User: The target is thioredoxin from Gammaproteobacteria: MNKIIELTEQNFKNKVLQSKNFFLVDFWAPWCNPCKILAPILEEIAEEYSNISIGKVNIEEYSNIAPMYSIRSIPTLLLFYNSEVLATKVGAISKIQLKEFLDEHIKKNIKTS

The starting minibinder is: SRRRQRRLARELVRLALRIIEAEDEEEAERLAERFSRIYRRLVREGGADKLVRRLDAHLLAYRGDPEEYAEDFRDAAEKLRRRLQ

A model of the two together, with the target as the first chain:
């Protein structure tokens, strides 16, 4: 069972940057309503995509990560692959929109590797 | 230093209130970028305590939906201001 990973300053490098999977990172805050709308969608995606790891950064708890990636608003999704940000999606989106985003970028990178 | 960190935190409060009052998107964006540079410096120095981090998080929520989060963003700025006296 794929679980949403809590990302911290201590584990970000090992979990995200050293991952062999595509890694989707959600930047959020507990009181952020559009962030809460996105949360169950991420759980569904985690169950449907075995080739994507998913983690969340609580930006109030872990202050160093969002500035490193110039996060301008929440929620923001970053898709990592091979230690680099491959794509960014800003704002709450539907499950269909998220699947289209993931499928597009995964397909593109399969063709180049 | 604690003195520099307090001065930077006061500047964050001032910038937050100016962002809320900004009349156009370009000014709000310029002010938010300045806020972010100061916040990044506080984080590097270990000066981003809970109230400072909360203010930044509200800025990020505010930028996504200003009407929904303007009051909360102002409240976060006022809480930090009171702590800094």
């Amino acid at each position: 069972m794929n679980k949403i990973i809590e990302l911290t300053e201590q584990n970000f490098k090992n979990k995200v940057l050293q991952s062999k999977n595509f890694f989707l990172v959600d930047f959020w805050a507990p009181w952020c309503n559009p962030c809460k709308i996105l949360a169950p969608i991420l759980e569904e995606i985690a169950e449907e995509y075995s080739n994507i790891s998913i983690g969340k950064v609580n930006i109030e708890e872990y202050s160093n990560i969002a500035p490193m990636y110039s996060i301008r608003s929440i929620p923001t999704l970053l898709l990592f692959y091979n230690s680099e940000v491959l794509a960014t999606k800003v704002g709450a989106i539907s499950k269909i929109q998220l699947k289209e985003f993931l499928d597009e970028h995964i397909k593109k990178n399969i063709k180049t590797s | 230093s604690r003195r520099r960190q307090r001065r930077l935190a006061r500047e964050l409060v001032r910038l937050a209130l100016r962002i809320i009052e900004a009349e156009d998107e370009e000014e709000a964006e310029r002010l938010a970028e300045r806020f972010s540079r100061i916040y990044r410096r506080l984080v590097r120095e270990g000066g981003a305590d809970k109230l400072v981090r909360r203010l930044d998080a509200h800025l990020l929520a505010y930028r996504g939906d200003p009407e929904e989060y303007a009051e909360d963003f102002r409240d976060a700025a006022e809480k930090l201001r009171r702590r800094l006296q």

Model: All structures and outcomes here are computed predictions about the interface, not measurements.

User: What happens if the binder changes tyrosine 39 to asparagine, arginine 40 to tryptophan and histidine 58 to threonine?

Model: Tyr39 and Arg40 rest on target Pro67, and His58 on target Trp31. The mutant scores below the starting design, which remains the running best. Trp40 meets target Asn64 and Pro67, and Thr58 keeps target Trp31, but Asn39 loses contact, so the missing tyrosine ring may matter.

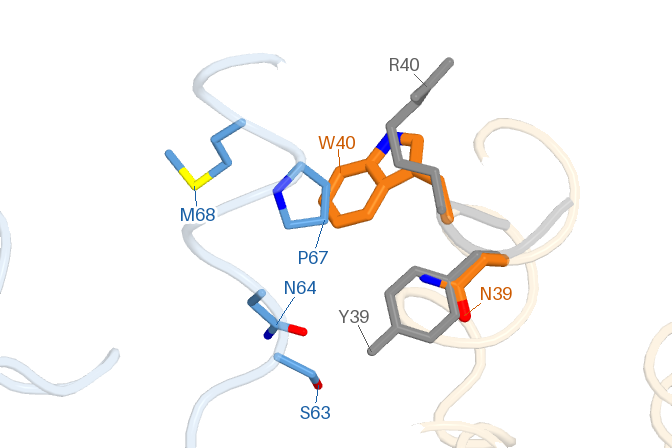
Arginine 40 to tryptophan and tyrosine 39 to asparagine near target Pro67, with old side chains gray, new ones orange and target residues blue. Dashes in these pictures mark polar contacts in a single prediction; some don't hold up in repeat predictions, and the text doesn't count them.

User: And arginine 54 to methionine, histidine 58 to arginine and arginine 63 to tyrosine?

Model: Arg54 forms a salt bridge with target Glu60, His58 touches target Trp31, and Arg63 hydrogen-bonds to target Arg72's backbone. This ranks far lower. Arg58 retains its contact and Tyr63 meets target Ser73, but both polar links disappear, a likely cost.

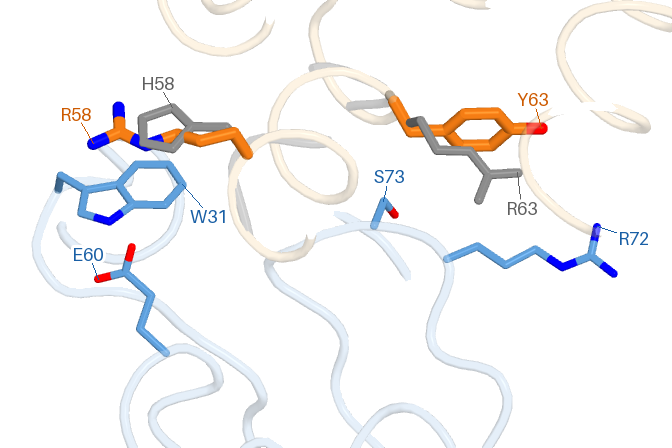
Arginine 63 to tyrosine and histidine 58 to arginine, with target Trp31 and Arg72.

User: What about alanine 57 to isoleucine, leucine 60 to lysine and tyrosine 69 to asparagine?

Model: Ala57 sits against target Trp31, Ile59 and Glu60; Leu60 against target Ile59 and the Ile71–Ile74 loop; Tyr69 against target Trp31 and Pro34. Binding is predicted to weaken greatly, with no reliable placement of the binder. Lysine may bury a charge among the target's isoleucines.

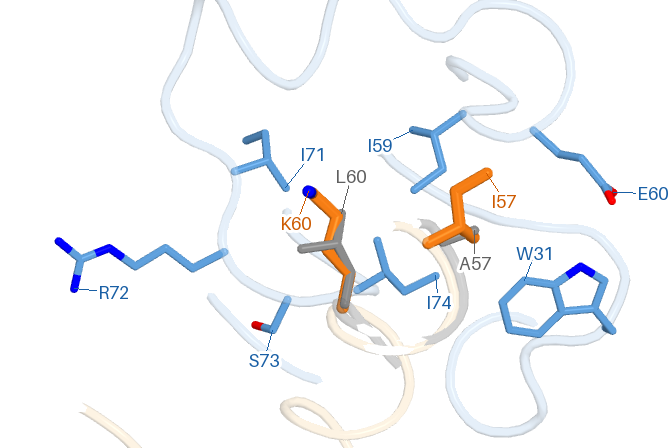
Leucine 60 to lysine and alanine 57 to isoleucine, with target Ile59 and Ile74.

User: Glutamate 29 to aspartate, glutamate 33 to phenylalanine and arginine 53 to glutamine?

Model: Both glutamates pair with target Arg72, while Arg53 hydrogen-bonds to target Glu60's backbone. The mutant scores far below the running best. Asp29 keeps its salt bridge, so the lost links at 33 and 53 are likelier causes.

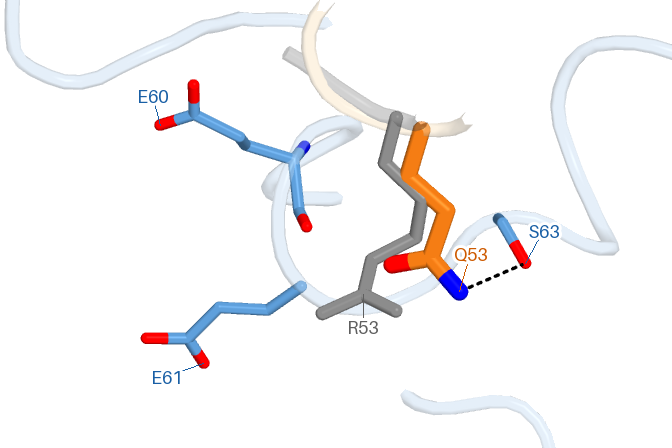
Arginine 53 to glutamine, with target Glu60 and Ser63.

User: How about histidine 58 to tyrosine, alanine 61 to serine and glycine 64 to leucine?

Model: His58 and Ala61 touch target Trp31, Ala61 also meets target Ile74, and Gly64 grazes target Ser73. This ranks much lower, and the binder's position becomes uncertain. Serine's hydroxyl may suit those nonpolar neighbors poorly.

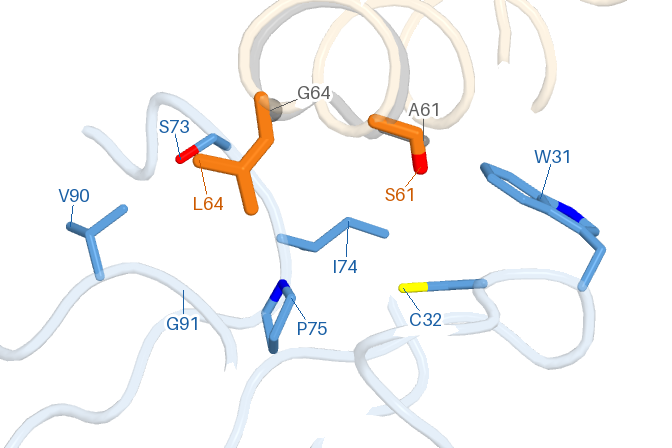
Alanine 61 to serine and glycine 64 to leucine, with target Trp31 and Ile74.

User: Glutamate 33 to aspartate, leucine 60 to phenylalanine and alanine 61 to arginine?

Model: Glu33 pairs with target Arg72, and Leu60 and Ala61 share target Ile74. These mutations are predicted to diminish binding sharply. No dependable complex emerges; two larger neighboring side chains may crowd the interface.

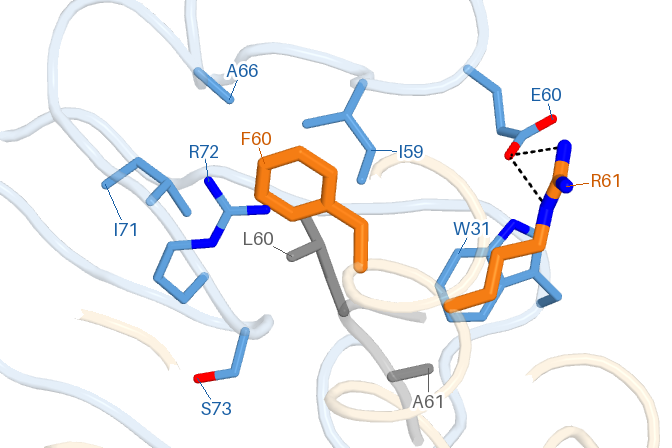
Leucine 60 to phenylalanine and alanine 61 to arginine, with target Trp31 and Ile59.

User: What of glutamate 29 to glutamine, tyrosine 39 to leucine and alanine 57 to aspartate?

Model: The original residues contact target Arg72, Pro67 and the Trp31 patch, respectively. The mutant ranks far lower, without a trustworthy arrangement. Asp57 would put negative charge beside target Glu60, which could repel it.

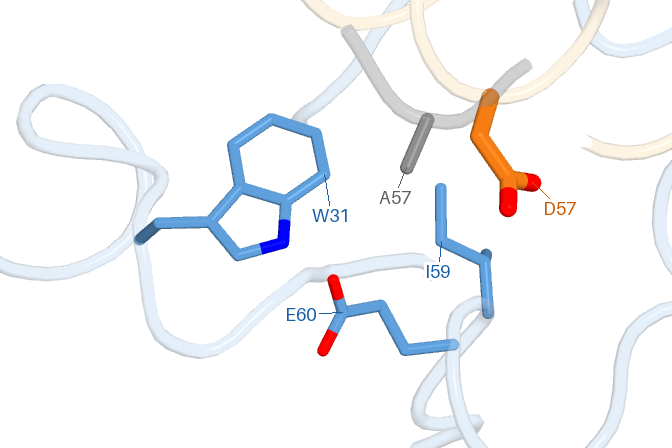
Alanine 57 to aspartate, with target Trp31, Ile59 and Glu60.

User: Glutamate 45 to alanine, histidine 58 to tyrosine and glycine 64 to tyrosine?

Model: Glu45 has no lasting contact, His58 touches target Trp31, and Gly64 grazes target Ser73. This is predicted to strengthen binding and becomes the running best. Tyr58 stays on target Trp31, while Tyr64 reaches target Pro34 and Gly91 and hydrogen-bonds to target Ala92's backbone. Covering this extra surface plausibly helps, though no mutation is tested alone.

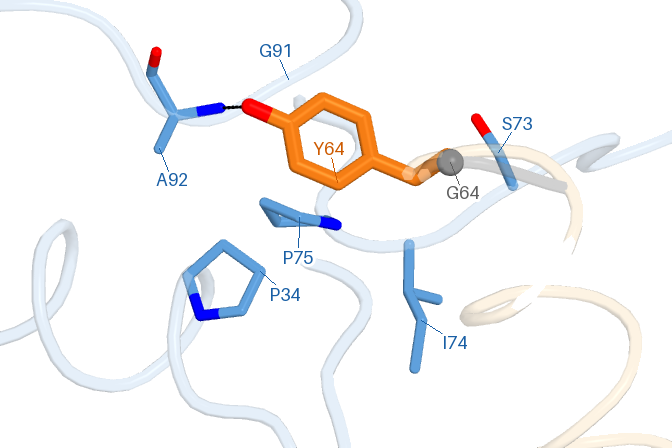
Glycine 64 to tyrosine, with target Pro34, Gly91 and Ala92.

User: From there, arginine 54 to valine, alanine 57 to aspartate and tyrosine 69 to methionine?

Model: Arg54 and Ala57 meet target Glu60, and Tyr69 hydrogen-bonds to target Asn33's backbone. The mutant scores far below the running best and cannot be placed reliably. Removing a positive charge while adding a negative one near target Glu60 probably hurts.

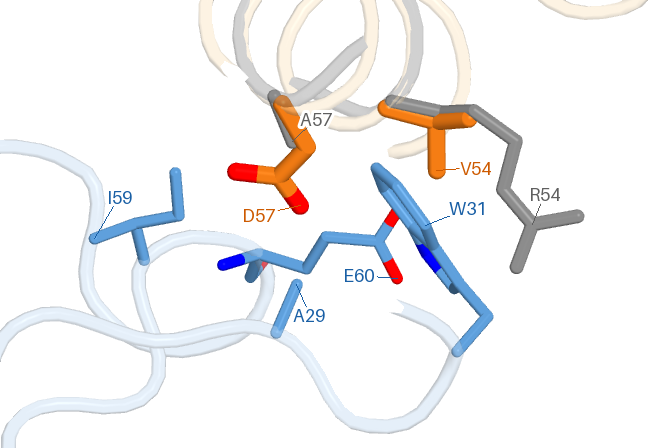
Alanine 57 to aspartate and arginine 54 to valine, overlaid on the earlier pose near target Glu60.

User: Leucine 8 to arginine and aspartate 65 to alanine?

Model: Neither holds a steady contact with the target. The mutant ranks higher, so both mutations carry forward. The new residues also lack steady contacts, although binder Glu68 gains a hydrogen bond to target Asn33. The contacts offer no direct explanation.

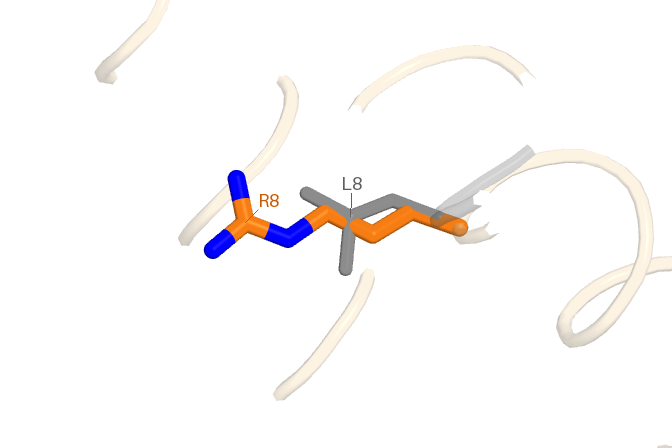
Leucine 8 to arginine, with no target residue close enough to show.

User: And glutamate 29 to lysine, leucine 60 to valine and arginine 63 to alanine?

Model: All three contact target Arg72. Predicted binding weakens greatly, leaving the complex uncertain. Lys29 may repel that arginine, and the shorter valine may fill leucine's space poorly.

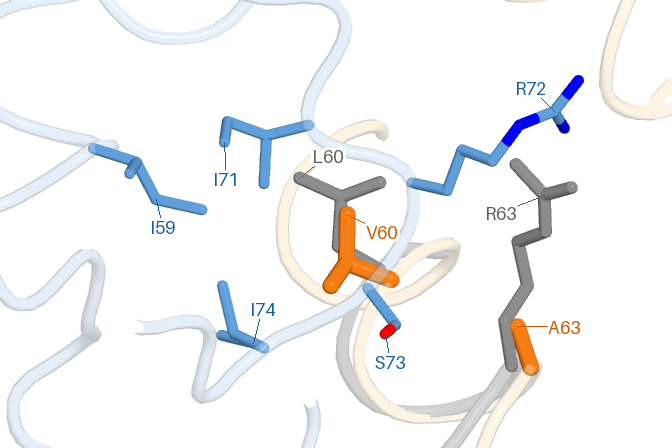
Leucine 60 to valine and arginine 63 to alanine, overlaid on the earlier pose near target Arg72.

User: Valine 43 to isoleucine, alanine 57 to serine and leucine 60 to methionine?

Model: Val43 touches target Ser63 and Asn64, Ala57 the target's Trp31 patch, and Leu60 its Ile71–Ile74 loop. This ranks far lower. Ser57 adds a hydrogen bond to target Glu60, but Ile43 only skims its partners, Met60 trades target Ile71 for Ile59, and binder Tyr39 leaves target Pro67. Looser packing may outweigh the new bond.

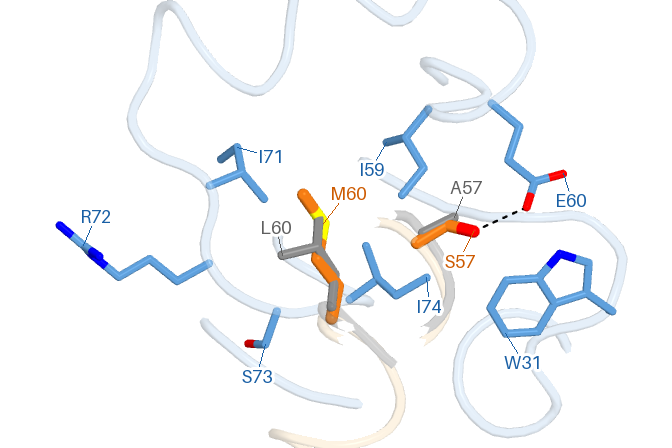
Leucine 60 to methionine and alanine 57 to serine, with target Glu60 and Ile71.

User: What about alanine 57 to serine with glutamate 68 to serine?

Model: Ala57 lies against target Trp31, Ile59 and Glu60, and Glu68 bonds to target Asn33. The pair scores far below the running best. Ser57 again bonds to target Glu60, but Ser68 loses contact and binder Arg63 releases target Arg72, losses that may explain the drop.

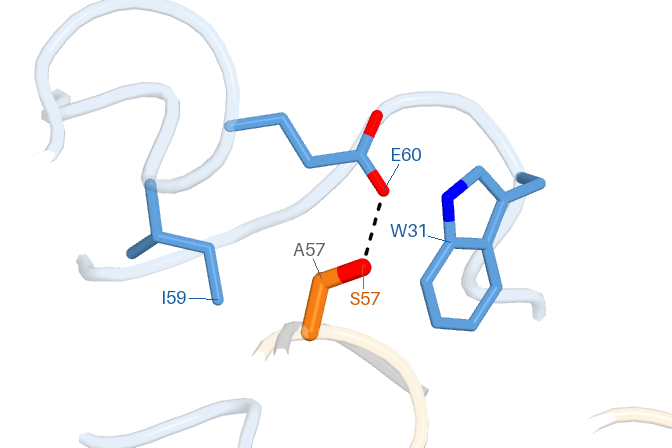
Alanine 57 to serine, with target Trp31, Ile59 and Glu60.

User: Glutamate 33 to arginine, arginine 40 to alanine and tyrosine 64 to glutamine?

Model: Glu33 pairs with target Arg72, Arg40 touches target Pro67, and Tyr64 covers target Pro34, Pro75 and Gly91. This is predicted to diminish binding greatly, and no convincing placement results. Charge repulsion at 33 and loss of the ring against the prolines are both plausible causes.

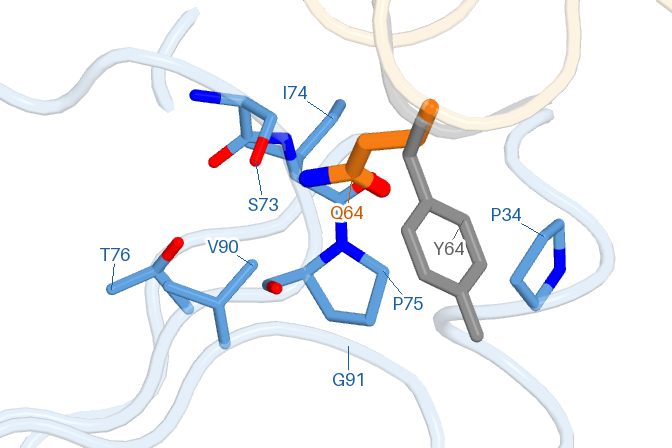
Tyrosine 64 to glutamine, overlaid on the earlier pose near target Pro34 and Pro75.

User: Serine 36 to tyrosine, arginine 40 to alanine and aspartate 56 to phenylalanine?

Model: Only Arg40 has a steady contact, with target Pro67. The mutant scores above the running best and replaces it. Tyr36 lies against target Arg72 and hydrogen-bonds to its backbone, while Phe56 covers target Ile59 and Ala66. Ala40 hardly reaches the target, and binder Glu29 and Arg63 lose their polar links to target Arg72. The added aromatic packing seems to more than compensate.

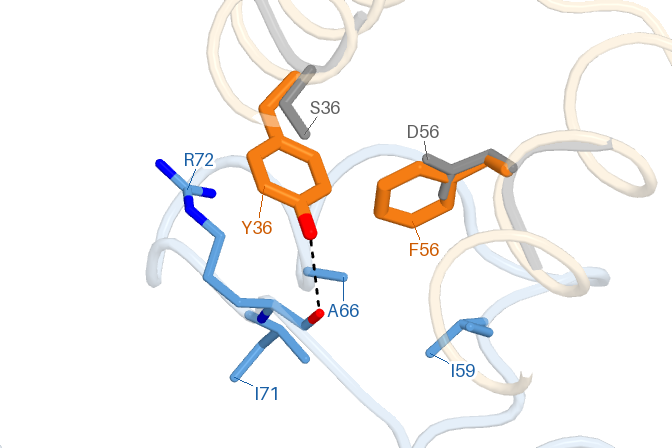
Aspartate 56 to phenylalanine and serine 36 to tyrosine, with target Ile59, Ala66 and Arg72.

User: How about leucine 60 to tryptophan, alanine 61 to serine and arginine 63 to tyrosine?

Model: Leu60 and Ala61 share target Ile74, while Arg63 now only brushes target Arg72 and Ser73. This ranks much lower, with the binder's position unresolved. Tryptophan may be too large for leucine's site.

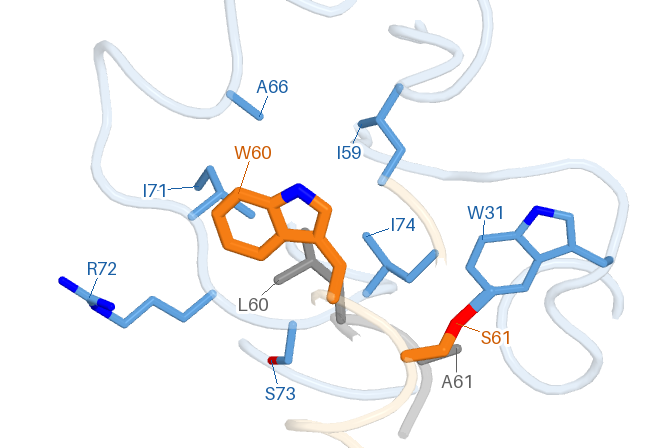
Leucine 60 to tryptophan and alanine 61 to serine, with target Trp31 and Ile74.

User: Valine 43 to tyrosine, phenylalanine 56 to isoleucine and leucine 60 to phenylalanine?

Model: Val43 meets target Ser63 and Asn64; Phe56 and Leu60 share target Ile59. Binding is predicted to weaken sharply. Tyr43 bonds to target Glu9, Phe60 keeps leucine's contacts and adds target Ala66, and polar links form elsewhere, but Ile56 loses contact. The gains apparently cannot replace the original fit at 56 and 60.

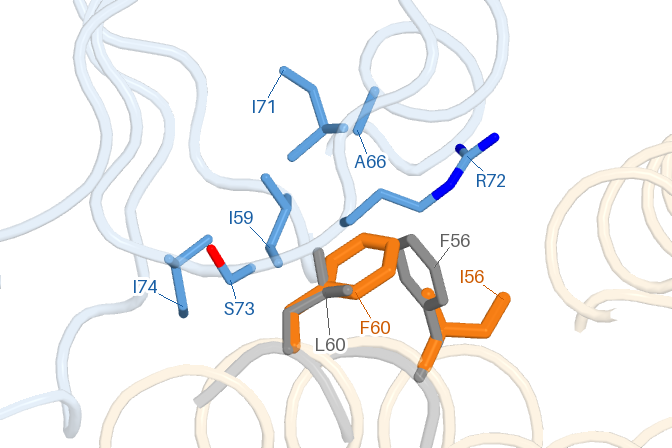
Leucine 60 to phenylalanine and phenylalanine 56 to isoleucine, with target Ile59 and Ala66.

User: Alanine 57 to serine and tyrosine 58 to phenylalanine?

Model: Both rest on target Trp31. The mutant scores below the running best. Packing persists and Ser57 bonds to target Glu60, so the contacts leave this unexplained. Partly burying serine's hydroxyl might cost more than its bond returns.

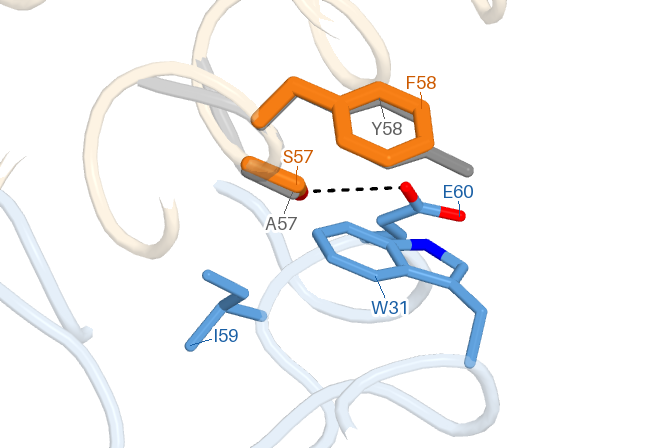
Alanine 57 to serine and tyrosine 58 to phenylalanine, with target Trp31 and Glu60.

User: And leucine 60 to glutamine with alanine 61 to methionine?

Model: Leu60 lines the target's Ile71–Ile74 loop, and Ala61 touches target Trp31 and Ile74. This ranks lower. Gln60 adds hydrogen bonds to the backbone of target Ile71 and Ser73, and Met61 reaches target Cys32. However, binder positions 57, 61 and 69 all stop packing against target Trp31, suggesting that methionine's bulk disturbs that patch.

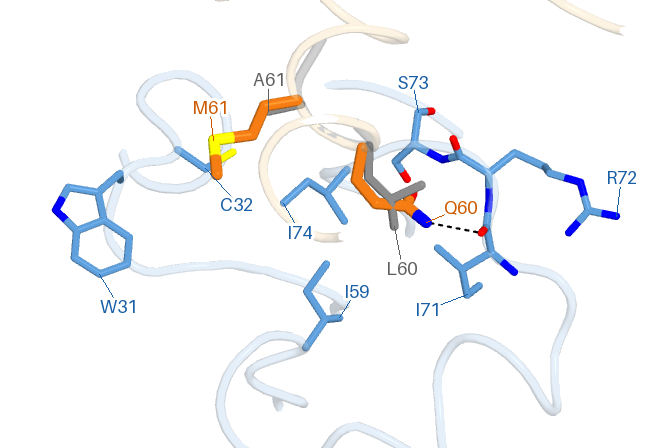
Leucine 60 to glutamine and alanine 61 to methionine, with target Trp31, Cys32 and Ile74.

User: Which design is best overall, and what does this target want?

Model: The running best that gains Tyr36, Ala40 and Phe56 ranks far higher than the start. It also carries Arg8, Ala45, Tyr58, Tyr64 and Ala65.

Its sequence is: SRRRQRRRARELVRLALRIIEAEDEEEAERLAERFYRIYARLVRAGGADKLVRRLFAYLLAYRYAPEEYAEDFRDAAEKLRRRLQ

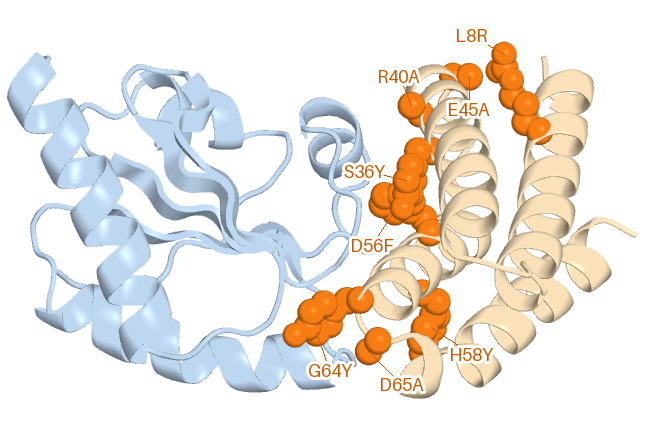
The final complex, with the target pale blue, the binder pale orange and side chains that differ from the start as orange spheres.

The predictions favor a nonpolar center on the binder's third helix. Leu60 fits among the target's isoleucines and makes a backbone hydrogen bond with target Ile74, while small alanines at 57 and 61 sit against target Trp31. Aromatic rings surround this center: Tyr58 and Tyr69 on target Trp31, Tyr64 on target Pro34 and Pro75, Phe56 on target Ile59 and Ala66, Tyr36 on target Arg72, and Tyr39 on target Pro67.

Complementary polar groups are also favored: Glu33 for target Arg72, Arg53 and Arg54 for target Glu60, and Glu68 for target Asn33.

The predictions disfavor mutants that replace Leu60, add bulk or polarity at 57 or 61, or put like charges opposite target Glu60 or Arg72. Extra hydrogen bonds do not ensure a gain. Because the mutations come in groups, each position's preference remains an inference.